# Nanobody variants against the OCT domain of Obg

The target is the OCT domain of the GTPase Obg from Leifsonia xyli subsp. xyli.

Target sequence: PKTVDDSGFVVKVEGGSEGPVYRVLGAKPERWVAQTDFQNDEAIGYLAARLAKLGVEDQLVRVGAVAGSTVVIGRENGVVFDWEP

Starting nanobody, numbered sequentially along its chain: QVQLQESGGGLVQPGGSLRLSCAASGFNISDYAMSWVRQAPGEGREWVSSIRSDGDGTFYAKSVKGRFTIARDNVKNTLYLLMDSLKSDDTAVYYCAKATYTRGVIYYSWGQGTQVTVSS

Predicted starting complex, target first:
């Protein structure tokens, strides 16, 4: 239950045996992560800035992500992060 | 400070198996999600597998699901990747990684990598 089209992404809260997983889906965040060279600190900083500007971080808080929550950006080949607000 | 060191790579025939290890220092792997990522020559890095900090939940890329197993030993502070049914497409340098997303910041800590070569 969310108005997704304005932001261009959603956060899907998925159940699992070890608690919820917060999956970020959308053409922009998925493409941005896929294009980022994670050995390059400037590229990582750019990715983080773009996700923040798009509102991904605010939406994670809004849907209930807390310190230690698992965040995935993407689908079956999504990138997995530890959320530490 | 965070340090990661991969080992266990080598040359193996198709259908073979390997176990990769990643020794961690400067943090407890039980407190964080940990990942394996690989890079074939001339390619970008491809995420392979992750394990959750909060309960040993595991994730696998479609290309390796059913063949690879991620595991950890919290006493030894070591991450593992058990690779079975290896194929030539699995040839790559394999890195373990600690990835954190905080407000305004994403950061990765990487190891040096270990080479896996699958060839007849």
């Amino acid at each position: 239950p969310k108005t997704v089209d304005d932001s261009g992404f959603v956060v899907k809260v998925e159940g699992g045996s070890e608690g919820p997983v917060y999956r970020v889906l959308g053409a922009k965040p998925e493409r941005w992560v896929a294009q980022t060279d994670f050995q390059n600190d400037e590229a990582i900083g750019y990715l983080a800035a773009r996700l923040a500007k798009l509102g991904v971080e605010d939406q994670l808080v809004r849907v209930g992500a807390v310190a230690g929550s698992t965040v995935v950006i993407g689908r079956e080949n999504g990138v997995v992060f530890d959320w530490e607000p | 400070q965070v340090q990661l060191q991969e080992s266990g790579g080598g040359l193996v025939q198709p259908g073979g198996s390997l176990r990769l290890s990643c020794a961690a220092s400067g943090f407890n792997i039980s407190d964080y999600a940990m990942s394996w990522v690989r890079q074939a020559p001339g390619e970008g890095r491809e995420w392979v597998s992750s394990i959750r900090s909060d309960g040993d939940g595991t994730f696998y890329a479609k290309s390796v699901k059913g063949r690879f197993t991620i595991a950890r030993d919290n006493v030894k502070n070591t991450l593992y990747l058990l690779m079975d049914s290896l194929k030539s497409d699995d040839t790559a340098v394999y890195y373990c990684a600690k990835a954190t997303y905080t407000r305004g910041v994403i950061y990765y800590s990487w190891g040096q990598g270990t080479q896996v070569t699958v060839s007849s």

All structures and binding effects described here are computed predictions rather than measurements.

## Variant 1: Asp54Gly

Asp54, in the binder's CDR2, only grazes Glu18 in a target loop. Its replacement ranks better and becomes the working design. Gly54 hydrogen-bonds to Glu18 through its backbone, and losing a negative charge probably eases the approach to this acidic residue.

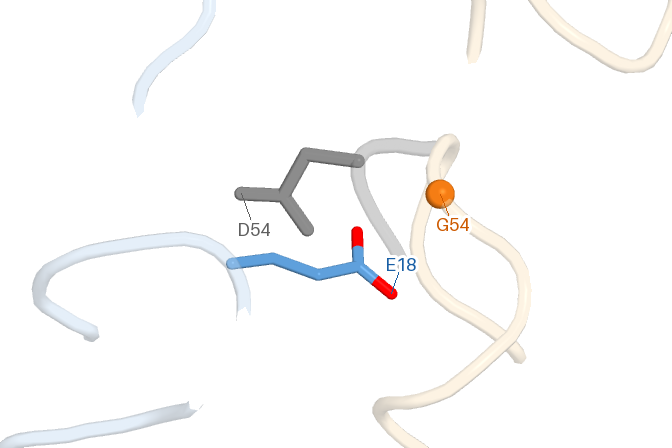
Asp54Gly beside target Glu18, with the old binder laid onto the new pose: old side chain gray, new residue orange, target blue. Here and below, any dashes link polar atoms that lie close in one sampled model; a bond that most other predictions lack is treated as absent in the text.

## Variant 2: Tyr32His/Ala33Val

In CDR1, Tyr32 rests against target Asp82, and the Ala33 backbone hydrogen-bonds to it. The pair is predicted to be beneficial and is carried forward. His32 hydrogen-bonds to Asp82, while Val33 keeps the backbone bond and adds packing against target strand residues Thr70, Val80 and Asp82. Either replacement could account for the gain.

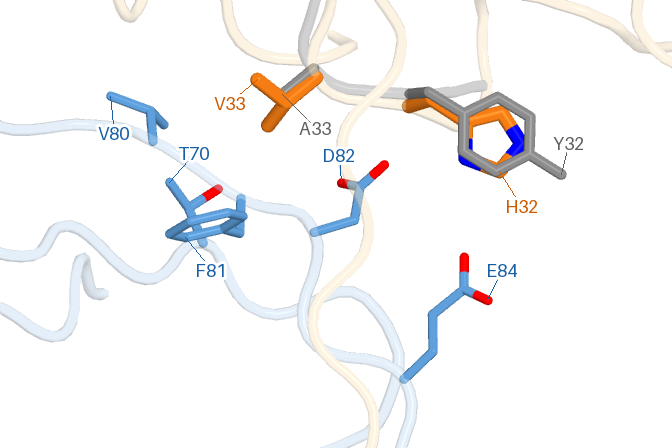
Tyr32His/Ala33Val with target Thr70, Val80, Phe81, Asp82 and Glu84.

## Variant 3: Gly54Asp

Aspartate returns in place of Gly54, whose backbone bonds to target Glu18. The variant ranks worse and is dropped. Asp54 keeps that bond and adds one to target Ser17, but its carboxylate lies close to Glu18, and binder Arg52, Gly55 and Asp56 lose their bonds to that residue. Charge repulsion is the likely cause.

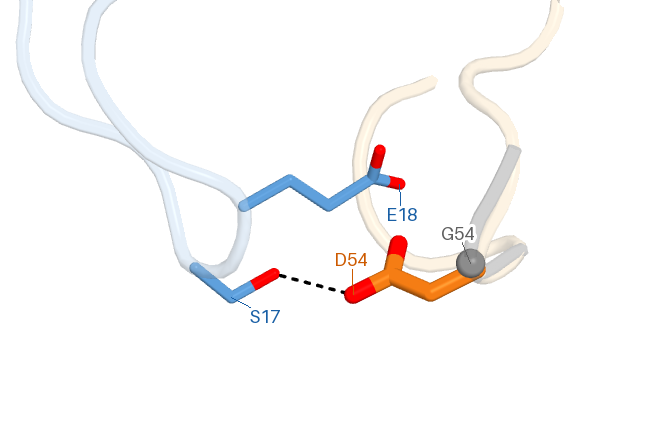
Gly54Asp beside target Ser17 and Glu18.

## Variant 4: Arg52Glu

Arg52 in CDR2 hydrogen-bonds to the target backbone at Glu18, Gly19 and Pro20, bonds to Thr70 and lies against Val21. Reversing its charge is a predicted loss. Glu52 retains only packing against Thr70, and binder residues 53 to 55 lose their backbone bonds to Glu18. Arginine's long, hydrogen-donating side chain appears to hold the two loops together.

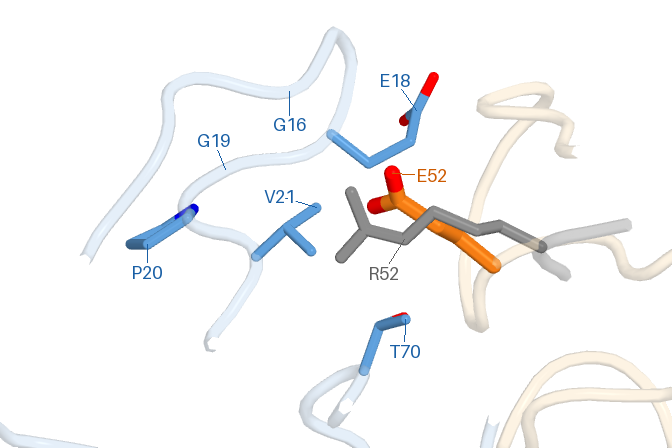
Arg52Glu with target Glu18, Gly19, Pro20, Val21 and Thr70.

## Variant 5: Arg52Tyr/Thr100Lys

Arg52 bonds to the target's Glu18 loop, while Thr100 in CDR3 touches target Glu84. Replacing both ranks far worse. Tyr52 lies against target Glu18 and Val21 without arginine's hydrogen bonds, and neighboring CDR2 bonds disappear again. Lys100 gains a salt bridge to Glu84. Position 52 is the likelier culprit, although the two effects are not separated.

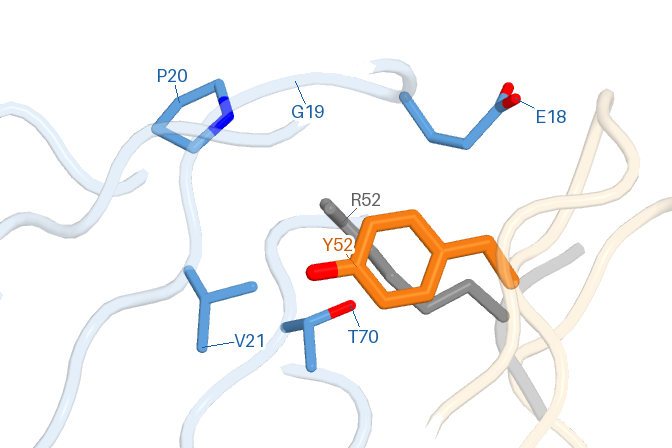
Arg52Tyr with target Glu18, Gly19, Pro20, Val21 and Thr70.

## Variant 6: Val33His/Ser53His

Val33 sits against target Thr70, Val80 and Asp82, and the backbone of Ser53 in CDR2 bonds to target Glu18. The pair is predicted to destabilize the complex greatly. His33 adds hydrogen bonds to Val80 and Asp82, but both it and binder Arg52 cease to pack against Thr70, and His53 scarcely reaches Glu18. Either ring may be too bulky for its site.

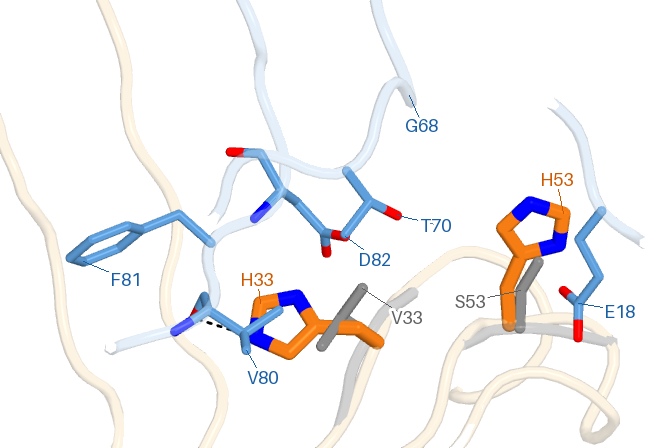
Val33His/Ser53His with target Glu18, Gly68, Thr70, Val80 and Asp82.

## Variant 7: Gly104Glu

Gly104 in CDR3 makes a backbone hydrogen bond to Glu57 on a target helix. The replacement is predicted to be neutral, and the working design keeps glycine. Glu104 preserves the bond and adds no contact of its own, suggesting that the backbone does the work here.

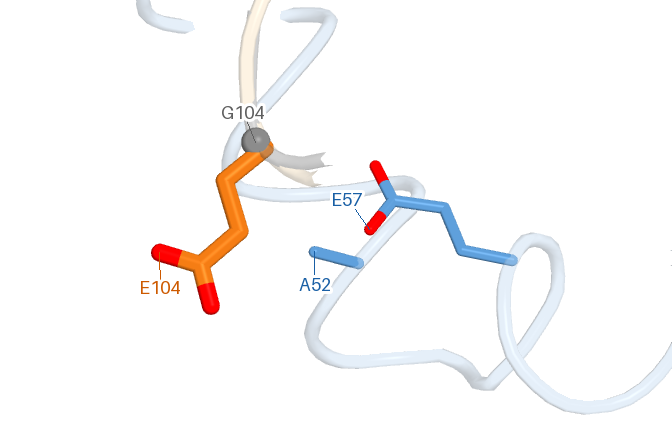
Gly104Glu near target Ala52 and Glu57.

## Variant 8: Tyr101Met

Tyr101 in CDR3 nestles between helix and strand residues of the target: Leu51, Glu57, Leu60, Val71, Phe81 and Trp83. Its backbone pairs with those of Asp82 and Glu84. Methionine brings a large predicted loss. The pairing survives, but contact with Leu51, Leu60 and Val71 goes, as does binder Arg103's salt bridge to target Asp58. A slim, flexible chain probably fills this pocket less well than a broad ring.

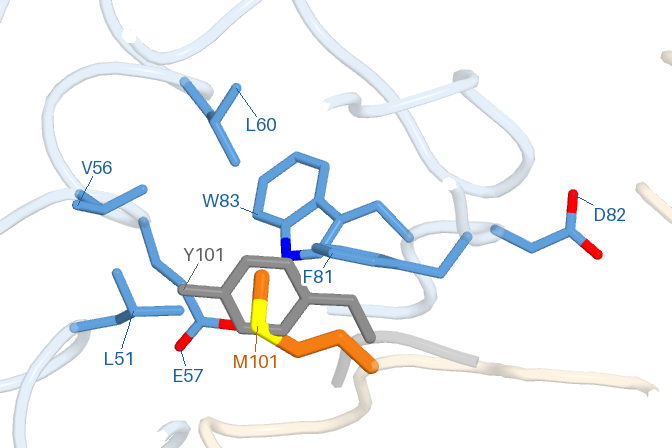
Tyr101Met among target Leu51, Glu57, Leu60, Phe81 and Trp83.

## Variant 9: Arg103Gln

Besides its salt bridge to target Asp58, Arg103 in CDR3 lies along Glu57, Trp83 and Pro85. Glutamine is predicted to be strongly deleterious. It reaches only Pro85, so the shorter, uncharged side chain seems to pay for giving up both the charge pair and most of the packing.

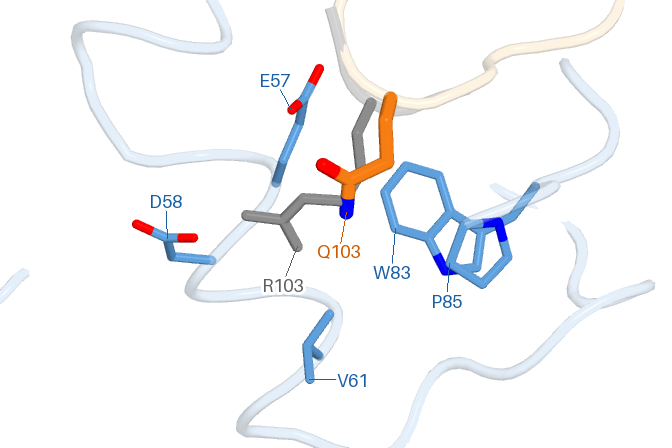
Arg103Gln with target Glu57, Asp58, Trp83 and Pro85.

## Variant 10: Thr100Ser

Thr100 leans on target Glu84. With serine, the design ranks about the same, and threonine stays. Ser100 trades that packing for a hydrogen bond to Glu84, plausibly an even exchange.

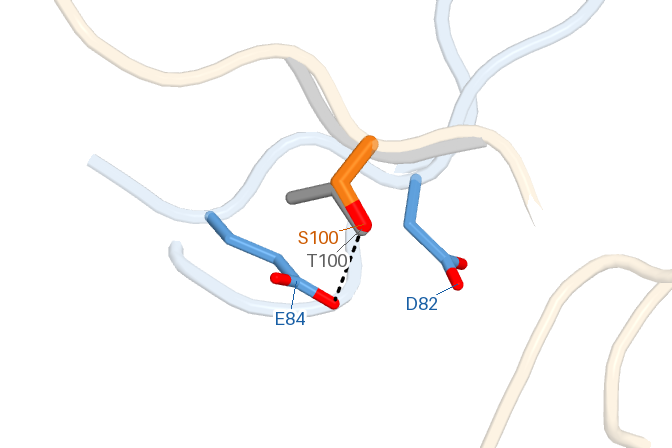
Thr100Ser beside target Asp82 and Glu84.

## Variant 11: Tyr101His

Histidine replaces the tyrosine that spans the target pocket from Leu51 and Leu60 to Phe81 and Trp83. This variant ranks far worse. His101 keeps the backbone pairing and aromatic neighbors and hydrogen-bonds to Glu57, but misses the leucines and Val71. A smaller, more polar ring apparently cannot supply the hydrophobic packing.

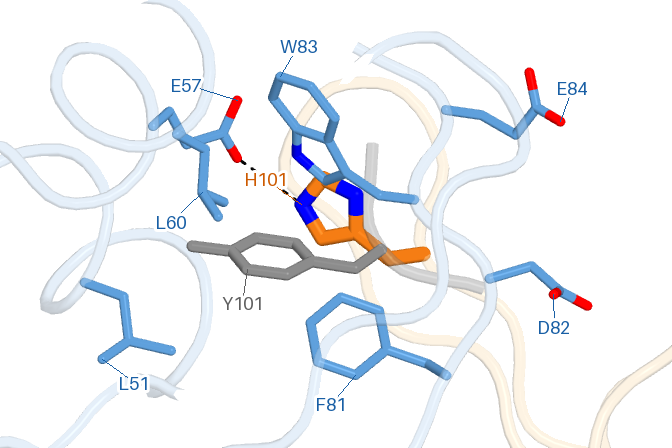
Tyr101His among target Leu51, Glu57, Leu60, Phe81 and Trp83.

## Variant 12: Gly54Ala/Arg103Tyr

Gly54 bonds through its backbone to target Glu18, and Arg103 pairs with target Asp58 while covering nearby residues. Together the replacements are predicted to be neutral and are not kept. Ala54 retains its bond and touches Glu18 without adding charge. Tyr103 loses the salt bridge but covers target Glu57, Val61, Trp83 and Pro85. Broad packing may substitute for the charge pair, although a gain at one position could mask a loss at the other.

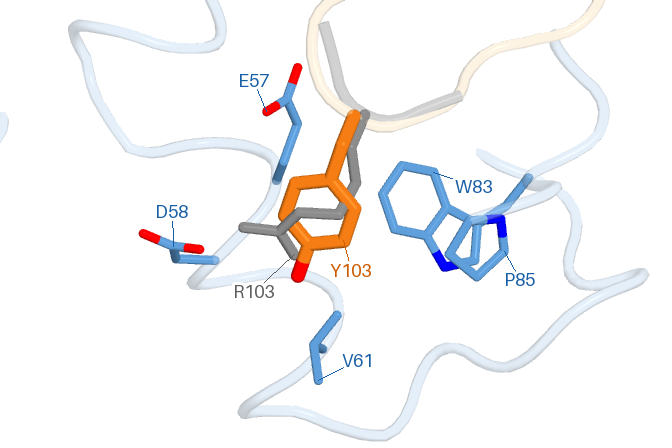
Arg103Tyr with target Glu57, Asp58, Val61, Trp83 and Pro85.

## Variant 13: Phe59Leu

Phe59 in CDR2 rests on target Val21, Thr70, Val72 and Val80. Leucine is predicted to stabilize the complex and joins the working design. Leu59 has no persistent target contact, so its own interactions do not explain the gain. In the binder framework, Arg45 gains hydrogen bonds to the backbone of target Asn77 and Gly78 as Trp47 leaves them, a rearrangement that may contribute.

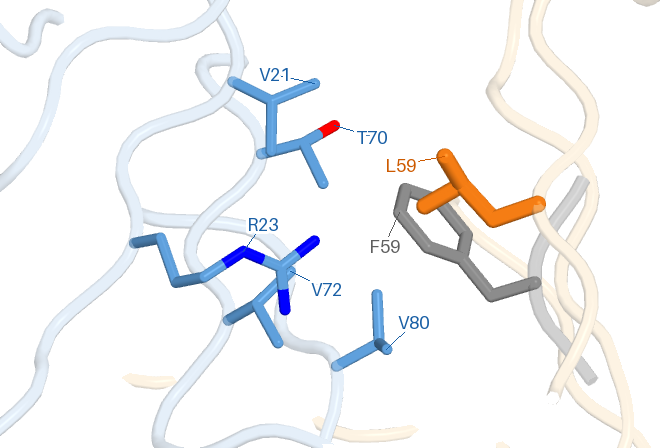
Phe59Leu with target Val21, Arg23, Thr70, Val72 and Val80.

## Variant 14: Gly55Asp/Tyr101His

The backbone of Gly55 in CDR2 bonds to target Glu18, and Tyr101 occupies its largely hydrophobic pocket. The combination is a large predicted loss. No reliable arrangement of the complex emerges, so new contacts cannot be assigned. His101 already ranks far worse alone, and another carboxylate near Glu18 might add to the harm.

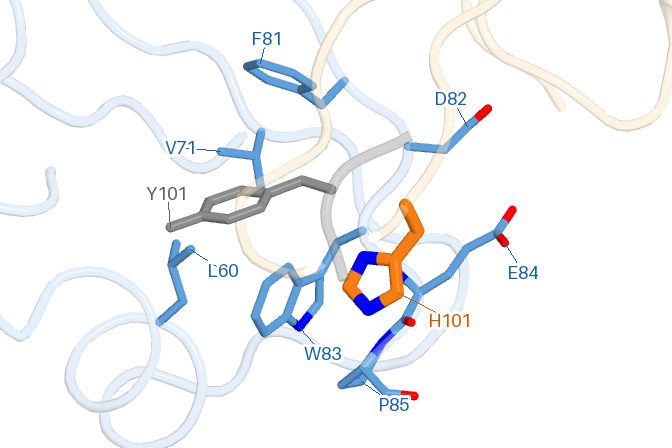
Tyr101His, with the variant laid onto the earlier design's pose, near target Leu60, Val71, Phe81 and Trp83.

## Variant 15: Gly104His

Gly104, with its backbone bond to target Glu57, now receives a ring. The ranking is essentially unchanged, and glycine remains. His104 keeps the bond and touches target Ala52 without evident benefit, again suggesting a tolerant position.

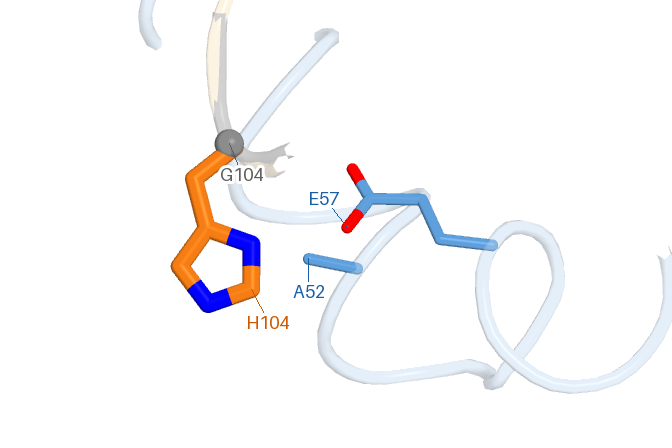
Gly104His near target Ala52 and Glu57.

## Variant 16: Tyr101Arg

In the working design, Tyr101 contacts target Leu51, Val56, Glu57, Leu60, Phe81 and Trp83. Arginine is predicted to be strongly deleterious. It forms a salt bridge with Glu57 and bonds to the backbone of target Ala48, yet abandons Val56 and Leu60. As with methionine and histidine, incomplete filling of the pocket is the likely problem.

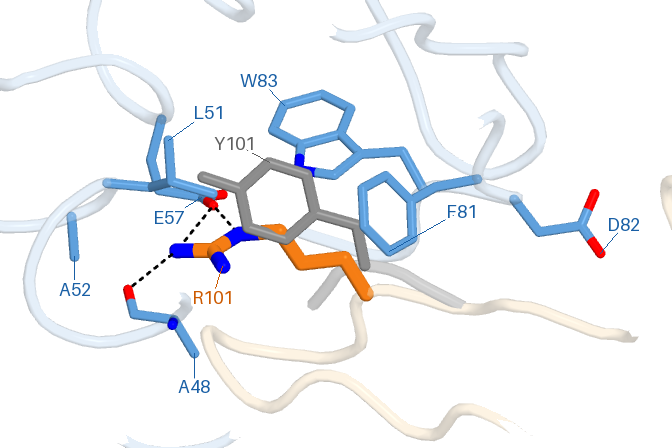
Tyr101Arg among target Ala48, Leu51, Glu57, Phe81 and Trp83.

## Variant 17: Val33Tyr

Val33 in CDR1 fits against target Thr70, Val80 and Asp82. Tyrosine ranks far worse and is discarded. The modelled complex is too uncertain to interpret, but crowding by a large ring would fit both this result and the variant containing His33.

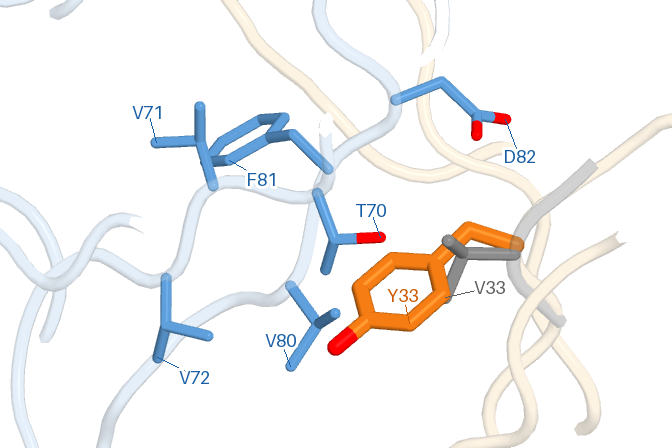
Val33Tyr, with the variant laid onto the earlier design's pose, near target Thr70, Val80 and Asp82.

## What this target wants from a binder

The best design is variant 13, which carries Tyr32His/Ala33Val/Asp54Gly/Phe59Leu and ranks far better than the start.

Final sequence: QVQLQESGGGLVQPGGSLRLSCAASGFNISDHVMSWVRQAPGEGREWVSSIRSGGDGTLYAKSVKGRFTIARDNVKNTLYLLMDSLKSDDTAVYYCAKATYTRGVIYYSWGQGTQVTVSS

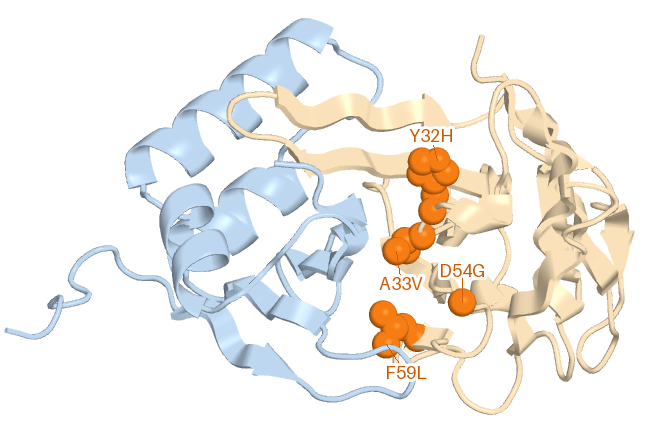
The whole final complex, with the target pale blue, the binder pale orange and side chains that differ from the start as orange spheres.

In CDR3, the predictions favor tyrosine at 101, filling the pocket between the target's helices and strands while its backbone pairs with target Asp82 and Glu84. Position 103 favors a large side chain with broad contact: arginine, or possibly tyrosine. Positions 100 and 104 are more forgiving. Binder Ile106 and Tyr108 supply further hydrophobic contacts, though neither is varied here.

In CDR2, the predictions favor Arg52 to donate hydrogen bonds to the target's Glu18 loop, a small uncharged residue at 54, and leucine over phenylalanine at 59. In CDR1, they favor His32 together with a compact Val33 beside target Asp82.

The choices to avoid, by these predictions, are acidic residues at 52 or 54, bulky rings at 33, glutamine at 103, and replacements at 101 that give up hydrophobic packing, even in return for a new hydrogen bond or salt bridge.